# Reading a nanobody interface, mutation by mutation

Let's start with the surface the binder covered. The target was an RNA-binding protein, possibly just one domain of it, and the nanobody sat across helical turns, a short stretch of strand and neighbouring loops. That patch mixed greasy side chains, both signs of charge and exposed backbone.

Target sequence: MNLTVRNIAESCSEQEVREFLTRELGHYAKNVEVVDAGTPGAYATVELDADVPYVGDVIARQIQGKQLGGQPLEASADLFTDEPPPDAS

Starting binder sequence: QVQLAETGGGLVQPGGARTLSCAASESSIDTYVVGWYRQAPGKPRELVAEINPNDITRYGDSLKGRFTISRDNAANTVNLQMNNLAPEDTALYYCNARRIVGGDLREYWGQGTQVTVSS

In silico complex, binder last:
């Protein structure tokens, strides 16, 4: 499953974004890819090392609005699986 | 461990208002993502409102700005102000607190409080 992080300040380098995400996510951050760092369109994707489907949403909401480079991050989790959600109601 | 207690439910007439309160009794919830969810009979559970540690809120689409979530760190509570209630708002309302700490998911649910909107 992937975490997408958007609204990254233009002042943030790829390395700053990577270090922040590694610090926030710890061992859940299996792979971090930063795209277009230093531009208005900068974003990151994180491959999450998580077995529980809703962990990505918890992580995304925990990060949402956290300031980096003076700008609030936007985060969302993608669930790319054909399996039913574990708590479908 | 965090224990969550919901209060403020009950019977309400259409057009009325209610404030639900979620109190944490054992630890601060200001580092958690705290949400109100509801489940009406025969329907899936849905997000009502959510507030994260950075005071960023999220609301369910069907609520049209009628509901406001807020956090009171001094009281260690998260409150849901509900206005202009309609029969469609009748549900069991749950408080939830979630956090990832040191690679562990910590998630707690309250027992729920019933809100019933009928004339």
């Amino acid at each position: 499953m992937n975490l997408t992080v958007r609204n990254i300040a233009e002042s943030c380098s790829e390395q700053e974004v990577r270090e922040f995400l590694t610090r926030e996510l710890g061992h859940y951050a299996k792979n971090v890819e930063v795209v277009d760092a230093g531009t208005p369109g900068a974003y990151a994707t994180v491959e999450l090392d998580a077995d529980v489907p809703y962990v990505g949403d918890v992580i995304a909401r925990q990060i949402q609005g956290k300031q980096l480079g003076g700008q609030p991050l936007e985060a969302s989790a993608d669930l790319f699986t054909d399996e039913p959600p574990p708590d479908a109601s | 461990q965090v224990q969550l207690a919901e209060t403020g439910g009950g019977l309400v007439q259409p057009g009325g208002a209610r404030t639900l309160s979620c109190a944490a009794s054992e630890s601060s919830i200001d580092t958690y993502v705290v949400g109100w969810y509801r489940q009406a009979p025969g329907k899936p559970r849905e997000l009502v409102a959510e507030i994260n540690p950075n005071d960023i809120t999220r609301y369910g689409d069907s609520l049209k700005g009628r509901f406001t979530i807020s956090r009171d760190n001094a009281a260690n509570t998260v409150n849901l102000q509900m206005n202009n209630l309609a029969p469609e708002d009748t549900a069991l309302y749950y408080c939830n607190a979630r956090r990832i700490v040191g690679g562990d998911l910590r998630e707690y649910w309250g027992q729920g409080t019933q809100v019933t909107v009928s004339s």

Binder residues are numbered straight along the chain, not by an antibody scheme.

On the target, Leu25, Tyr28, Tyr54, Val58 and Ile59 supplied the greasy and aromatic surface. Asp57 and Arg61 supplied charge, and the stretch from Gln62 to Lys66 offered backbone to hydrogen-bond with. In the starting binder, CDR2 covered the polar side: Glu50 formed a salt bridge with Arg61, Arg58 formed one with Asp57, and Asn52 and Asn54 reached target backbone. CDR3 covered the greasy side with Arg98, Ile100 and Leu105, while Val33 in CDR1 lay against Arg61 and Gln62.

All structures and binding effects here came from a prediction model; nothing was measured at the bench. Each design altered the parent sequence, meaning the best predicted so far.

## Asn52→Phe / Arg98→Phe

The first design put phenylalanine in CDR2 and in CDR3. In comparison to the parent sequence, the binder carrying Asn52→Phe/Arg98→Phe showed a predicted loss of affinity for the target, so the parent stayed. Asn52's side chain had hydrogen-bonded to the backbone of the target's Arg61 and Gln64, and Arg98 had rested on Val58. The model gave no trustworthy placement for either phenylalanine. Phenylalanine cannot hydrogen-bond through its side chain, which may have hurt at position 52, but the pair was never separated.

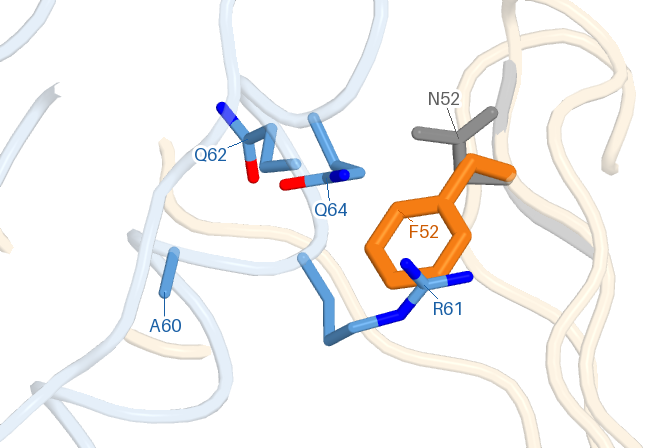
Asn52→Phe near target residues Arg61, Gln62 and Gln64, with the variant laid onto the earlier pose; the old side chain is gray, the new one orange and the target's residues blue. Dashes in these pictures mark polar contacts in a single prediction; a bond that most other predictions lack is treated as absent in the text.

## Asn54→Tyr / Ile100→Pro

Next came a large aromatic in CDR2 and a proline in CDR3. Against the parent sequence, the Asn54→Tyr/Ile100→Pro variant lost on predicted affinity and was set aside. Asn54 had hydrogen-bonded to Gln64's backbone and lain against Gly65 and Lys66. Ile100 had covered Tyr28 and Val58, while its own backbone hydrogen-bonded to Gln62. Proline lacks the backbone N–H of other residues and is smaller than isoleucine, so it was a plausible culprit. With neither new residue reliably placed, that remained a guess.

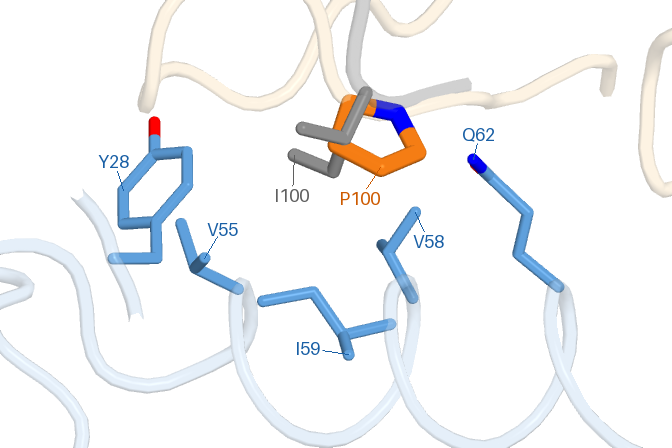
Ile100→Pro beside target residues Tyr28, Val58 and Gln62, with the variant laid onto the earlier pose.

## Asn52→Thr

This design changed one CDR2 residue, asparagine to the shorter, still polar threonine. Carrying Asn52→Thr, the binder was predicted to bind worse than the parent sequence, which was kept. Here the effect belonged to one position. Asn52 had used its side chain to hold the backbone of Arg61 and Gln64; threonine's position could not be modelled with confidence. The likely reason is that threonine, lacking the amide group and some of the length, could not replace both bonds.

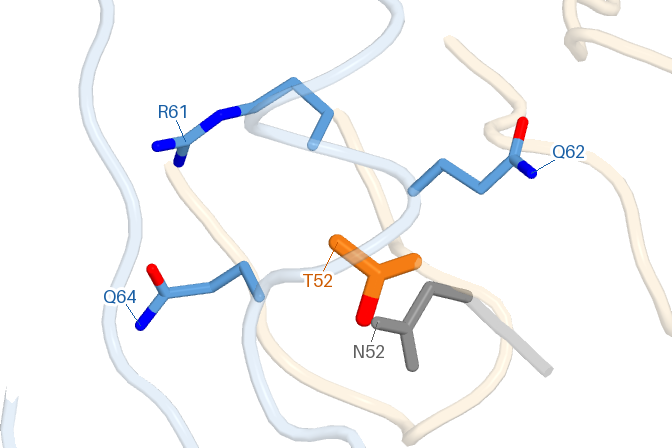
Asn52→Thr near target residues Arg61, Gln62 and Gln64.

## Val33→Pro / Glu107→Asp

Here a proline entered CDR1, and an acid in CDR3 became one carbon shorter. With Val33→Pro/Glu107→Asp on board, the binder's affinity for the target was expected to fall, and the parent sequence was retained. Val33 had lain against Arg61 and Gln62, whereas Glu107 had only grazed Tyr54. Proline's rigidity may have disturbed CDR1, but neither replacement was placed clearly enough to show it, and the two mutations cannot be told apart.

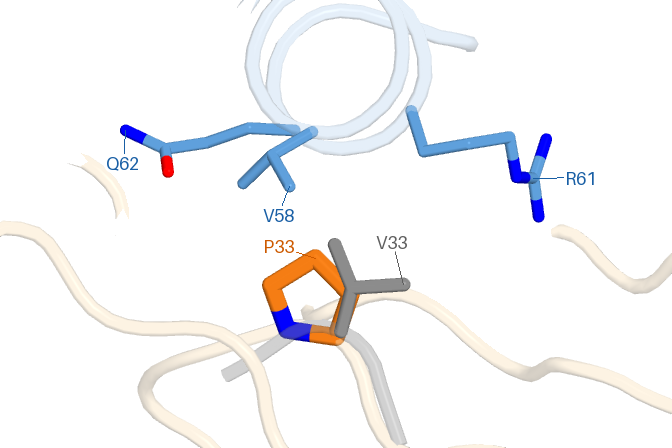
Val33→Pro near target residues Val58, Arg61 and Gln62, with the variant laid onto the earlier pose.

## Val33→Ile / Asn54→Ser

The same CDR1 position now received a slightly larger greasy residue, while CDR2 received a small polar one. Given Val33→Ile/Asn54→Ser, the binder was predicted to bind the target better, and both mutations were carried forward. Ile33 kept Arg61 and Gln62 and added Val58. Ser54 exchanged the bond to Gln64's backbone for side-chain hydrogen bonds to the backbone of Gly65 and Lys66. Extra greasy contact with Val58 may have helped, though the serine could equally have been responsible.

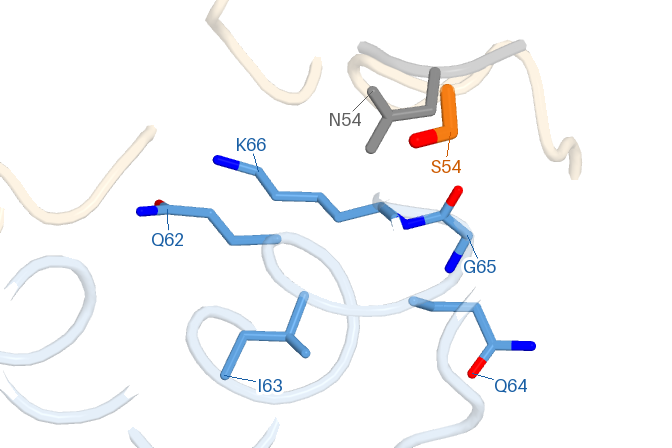
Asn54→Ser near target residues Gln64, Gly65 and Lys66.

## Ile56→Val

This was a light trim in CDR2, one greasy residue for a smaller one. In comparison to the parent sequence, the binder carrying Ile56→Val showed no clear predicted change in affinity, and the mutation was not kept. Residue 56 still hydrogen-bonded to Arg61 through its own backbone and still lay against Gln64. Arg98 also gained a hydrogen bond to Tyr54. A backbone bond depends little on the side chain, which probably explains why valine was tolerated.

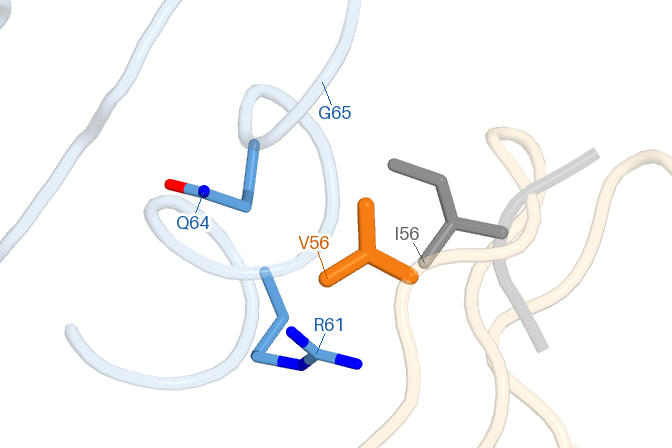
Ile56→Val near target residues Arg61, Gln64 and Gly65.

## Ser54→Tyr

Tyrosine returned to position 54, this time alone and replacing serine. Against the parent sequence, the Ser54→Tyr variant roughly tied on predicted affinity, so serine stayed. The side-chain hydrogen bonds to the backbone of Gly65 and Lys66 disappeared, but the ring lay across both residues, and Arg98 again picked up a hydrogen bond to Tyr54 of the target. Broader contact may have offset the lost hydrogen bonds. This edge of the target seemed able to accept either kind of side chain.

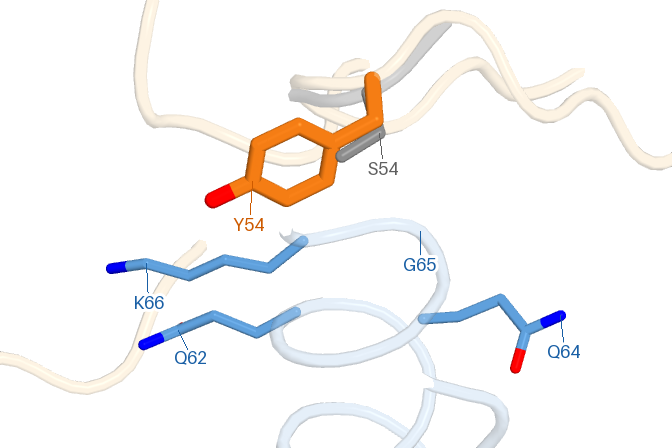
Ser54→Tyr near target residues Gln64, Gly65 and Lys66, with the old binder laid onto the new pose.

## Ile51→Val / Ile100→Asn

One isoleucine in CDR2 was trimmed, and another in CDR3 became a polar asparagine. Carrying Ile51→Val/Ile100→Asn, the binder was predicted to bind far worse than the parent sequence, which was retained. Ile51 had made no lasting contact with the target. Ile100 had covered Tyr28, Val58 and Ile59, with its backbone bonded to Gln62. A polar side chain suits such greasy surroundings poorly, so position 100 drew the suspicion. Still, the model placed neither new residue dependably, and the mutations came together.

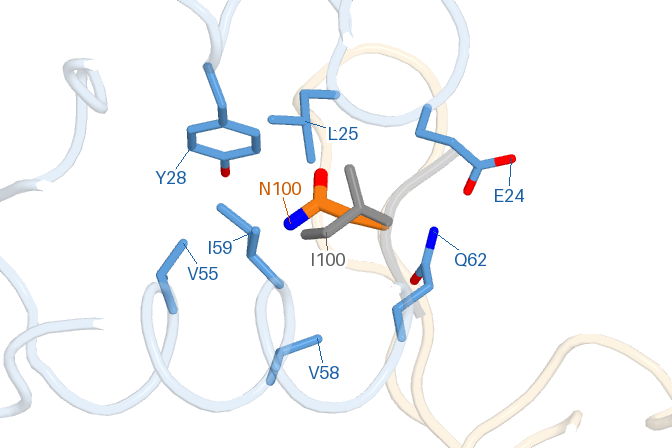
Ile100→Asn near target residues Tyr28, Val58 and Ile59, with the variant laid onto the earlier pose.

## Asn52→Arg / Ile100→Leu

This time CDR2 gained a long, positively charged side chain, and Ile100 became its close relative leucine. With Asn52→Arg/Ile100→Leu in place, the binder's affinity for the target was expected to fall steeply; the parent sequence stood. Asn52 had been bonded to the backbone of Arg61 and Gln64. A second arginine near the target's Arg61 would probably meet like charge, an unfavourable pairing. Leucine's share of the damage is unknown, because neither residue had a dependable position.

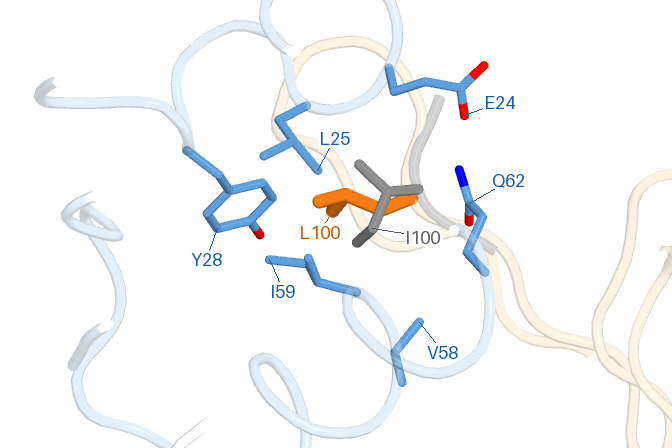
Ile100→Leu near target residues Tyr28, Val58 and Ile59, with the variant laid onto the earlier pose.

## Ile33→Ser / Pro53→Ser

Two serines came in, one replacing the CDR1 isoleucine and one replacing a CDR2 proline. Given Ile33→Ser/Pro53→Ser, the binder was predicted to bind the target better, and both became part of the parent sequence. The contacts did not make this obvious. Ser33 only skimmed Arg61 and Gln62, where isoleucine had also covered Val58. Ser53 lightly met Gln62 and Lys66, where proline had met nothing steadily. Ser54 lost its bond to Lys66's backbone, while Glu50 now lay against Arg61 as well as pairing with it. That closer fit around Arg61 may have mattered, but the gain cannot be assigned to either serine.

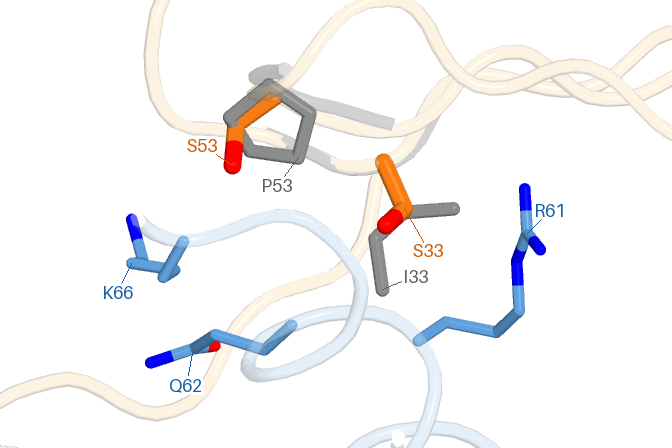
Ile33→Ser and Pro53→Ser near target residues Arg61, Gln62 and Lys66, with the old binder laid onto the new pose.

## Glu50→Asn

A single CDR2 mutation replaced a negative charge with a neutral amide. In comparison to the parent sequence, the binder carrying Glu50→Asn showed a large predicted loss of affinity, and glutamate was kept. Glu50 had formed a salt bridge with the target's Arg61; Asn50 managed only a hydrogen bond. Elsewhere, Arg58 gained a salt bridge with Asp82 and Arg98 gained contact with Tyr54, but Leu105 lost both Tyr54 and Val58. Losing the charge opposite Arg61 is the simplest explanation, and the new contacts evidently did not compensate in the prediction.

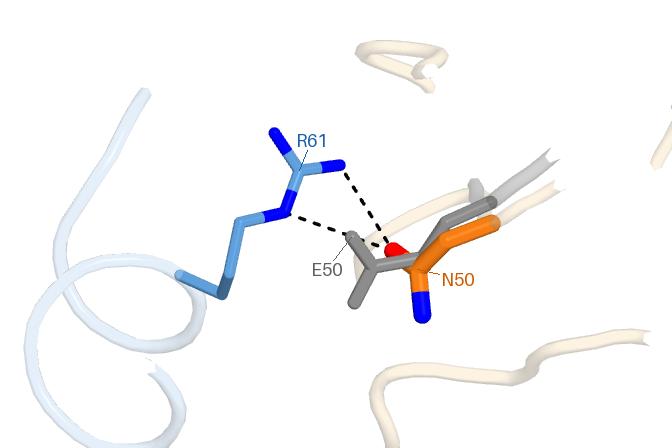
Glu50→Asn beside target residue Arg61.

## Asn52→Thr / Leu105→Ala

Threonine reappeared at position 52, now joined by a much smaller residue in CDR3. Against the parent sequence, the Asn52→Thr/Leu105→Ala variant lost heavily on predicted affinity and went no further. Asn52 had held its two backbone partners and lain against Arg61, while Leu105 had covered Tyr54 and Val58. Neither replacement settled into a reliable position. Threonine alone had already been predicted to weaken an earlier parent; alanine, with less greasy surface, may have added to the harm.

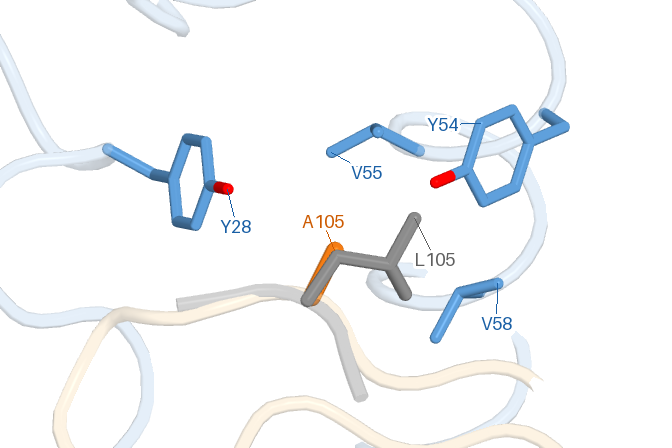
Leu105→Ala near target residues Tyr54, Val55 and Val58.

## Arg98→Val

Here a long, charged CDR3 side chain gave way to a short, greasy one. Carrying Arg98→Val, the binder was predicted to bind better than the parent sequence, and valine was carried forward. Val98 still lay against Val58. Around it, Ile100 gained Leu25 and Glu107 came to rest on Tyr54, though Leu105 let go of Tyr54. A compact greasy residue probably suits Val58 better than a charged one, and this design tested the swap by itself.

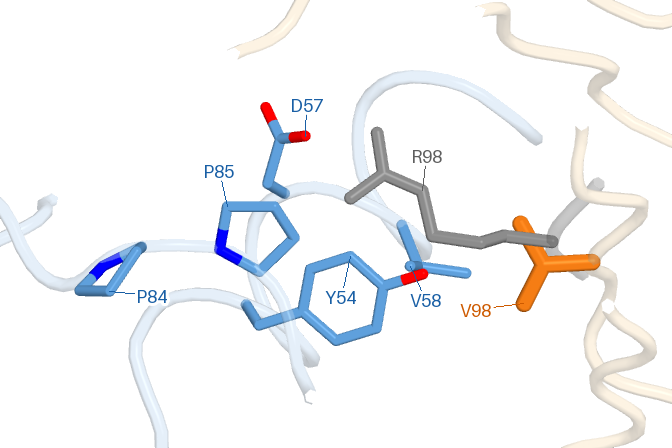
Arg98→Val near target residues Tyr54, Asp57 and Val58.

## Ser54→His / Leu105→Ile

CDR2 received a histidine, and Leu105 in CDR3 changed to isoleucine, an isomer with a different branching. With Ser54→His/Leu105→Ile, the binder's affinity for the target was expected to drop sharply, so the parent sequence remained. His54 lay against Gly65 and Lys66 but lost serine's bond to Gly65's backbone. Ile105 left Val58 and merely brushed Tyr28 and Val55. Ser53's hydrogen bond to Lys66 and Ile100's contact with Leu25 vanished too. Since tyrosine at 54 had been tolerated in an earlier parent, the altered shape at 105 is a reasonable suspect, not a proven one.

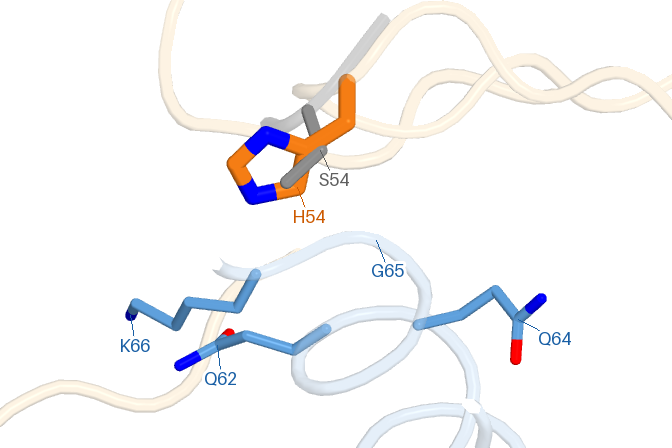
Ser54→His near target residues Gln64, Gly65 and Lys66.

## Asn96→Pro

A polar CDR3 residue was replaced by proline, with nothing else changed. Given Asn96→Pro, the binder was predicted to bind the target much worse, and asparagine was retained. Asn96 had hydrogen-bonded to Tyr54; Pro96 made no steady contact with the target, and Ser53 also lost its hydrogen bond to Lys66. Proline's side chain has no polar group to replace the lost bond, which likely contributed.

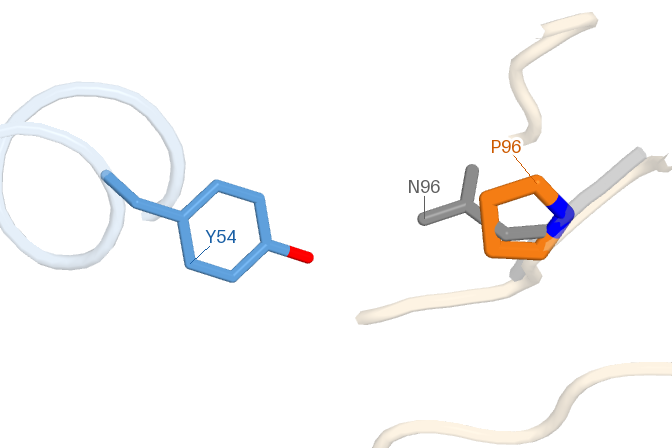
Asn96→Pro beside target residue Tyr54.

## Asn52→Gln / Ile100→Ser

This design lengthened Asn52 by one carbon, keeping its amide, and exchanged Ile100 for a small polar residue. In comparison to the parent sequence, the binder carrying Asn52→Gln/Ile100→Ser showed a large predicted loss of affinity, and neither mutation was kept. Asn52 had bonded to the backbone of Arg61 and Gln64. Ile100 had covered Leu25, Tyr28 and Ile59, with its backbone bonded to Gln62. Serine offers little greasy surface for that pocket, a likely part of the problem, but both new placements were uncertain and the effects were not separated.

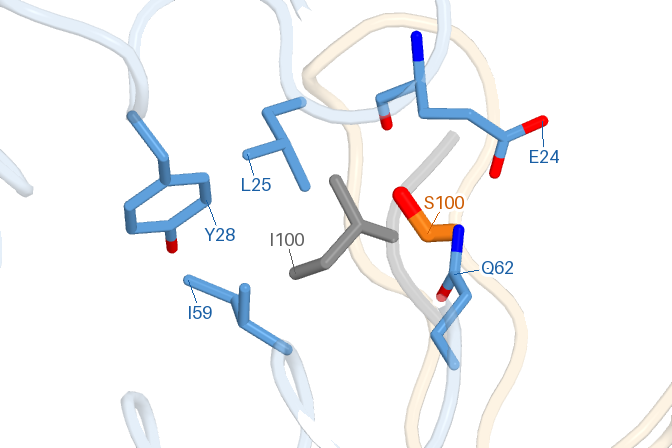
Ile100→Ser near target residues Leu25, Tyr28 and Ile59, with the variant laid onto the earlier pose.

## Where the parent sequence ended up

The best predicted design carried Val33→Ser, Pro53→Ser, Asn54→Ser and Arg98→Val relative to the start. It was predicted to bind far better than the starting binder, though confidence in its modelled interface was only moderate.

Final binder sequence: QVQLAETGGGLVQPGGARTLSCAASESSIDTYSVGWYRQAPGKPRELVAEINSSDITRYGDSLKGRFTISRDNAANTVNLQMNNLAPEDTALYYCNAVRIVGGDLREYWGQGTQVTVSS

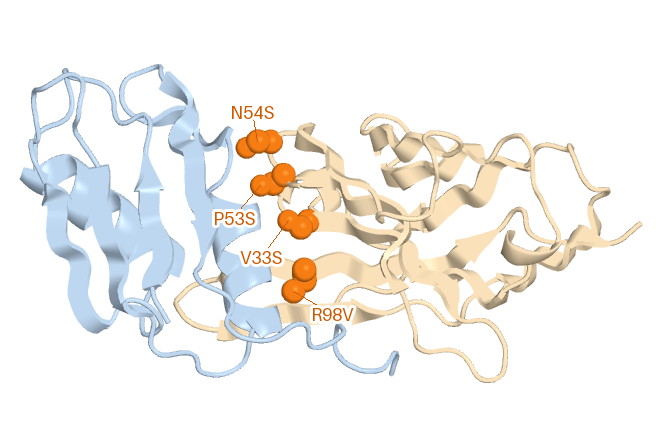
The whole final complex, with the target in pale blue, the binder in pale orange and the side chains that differ from the start as orange spheres.

## What this target wants from a binder

The predictions favoured a negative charge at position 50, facing the target's Arg61; the neutral amide was costly on its own. They favoured asparagine at 52, bonded to the backbone of Arg61 and Gln64. Threonine alone was worse there, and phenylalanine, arginine and glutamine all appeared in losing pairs. Asparagine at 96, bonded to Tyr54, also looked important, and proline there was best avoided.

On the greasy side, valine at 98 against Val58 was the clearest single gain. Isoleucine at 100 looked worth keeping: proline, asparagine, leucine and serine all coincided with losses, though always alongside another mutation. Leucine at 105 deserved the same caution, since alanine and isoleucine were tested only in pairs.

Other positions were more forgiving. At 54, serine and tyrosine came out about level, so a small polar side chain or a broad aromatic one might serve. At 56, valine matched isoleucine. At 33, isoleucine and then serine arrived in improving pairs, while proline came in a losing one. Serine at 53 came with a gain, but its own contribution is unknown.

For a next design, then, the predictions favour keeping the Glu50 charge and the Asn52 and Asn96 hydrogen bonds, keeping CDR3 greasy where it meets Val58 and its neighbours, and exploring at 54 and 56 first.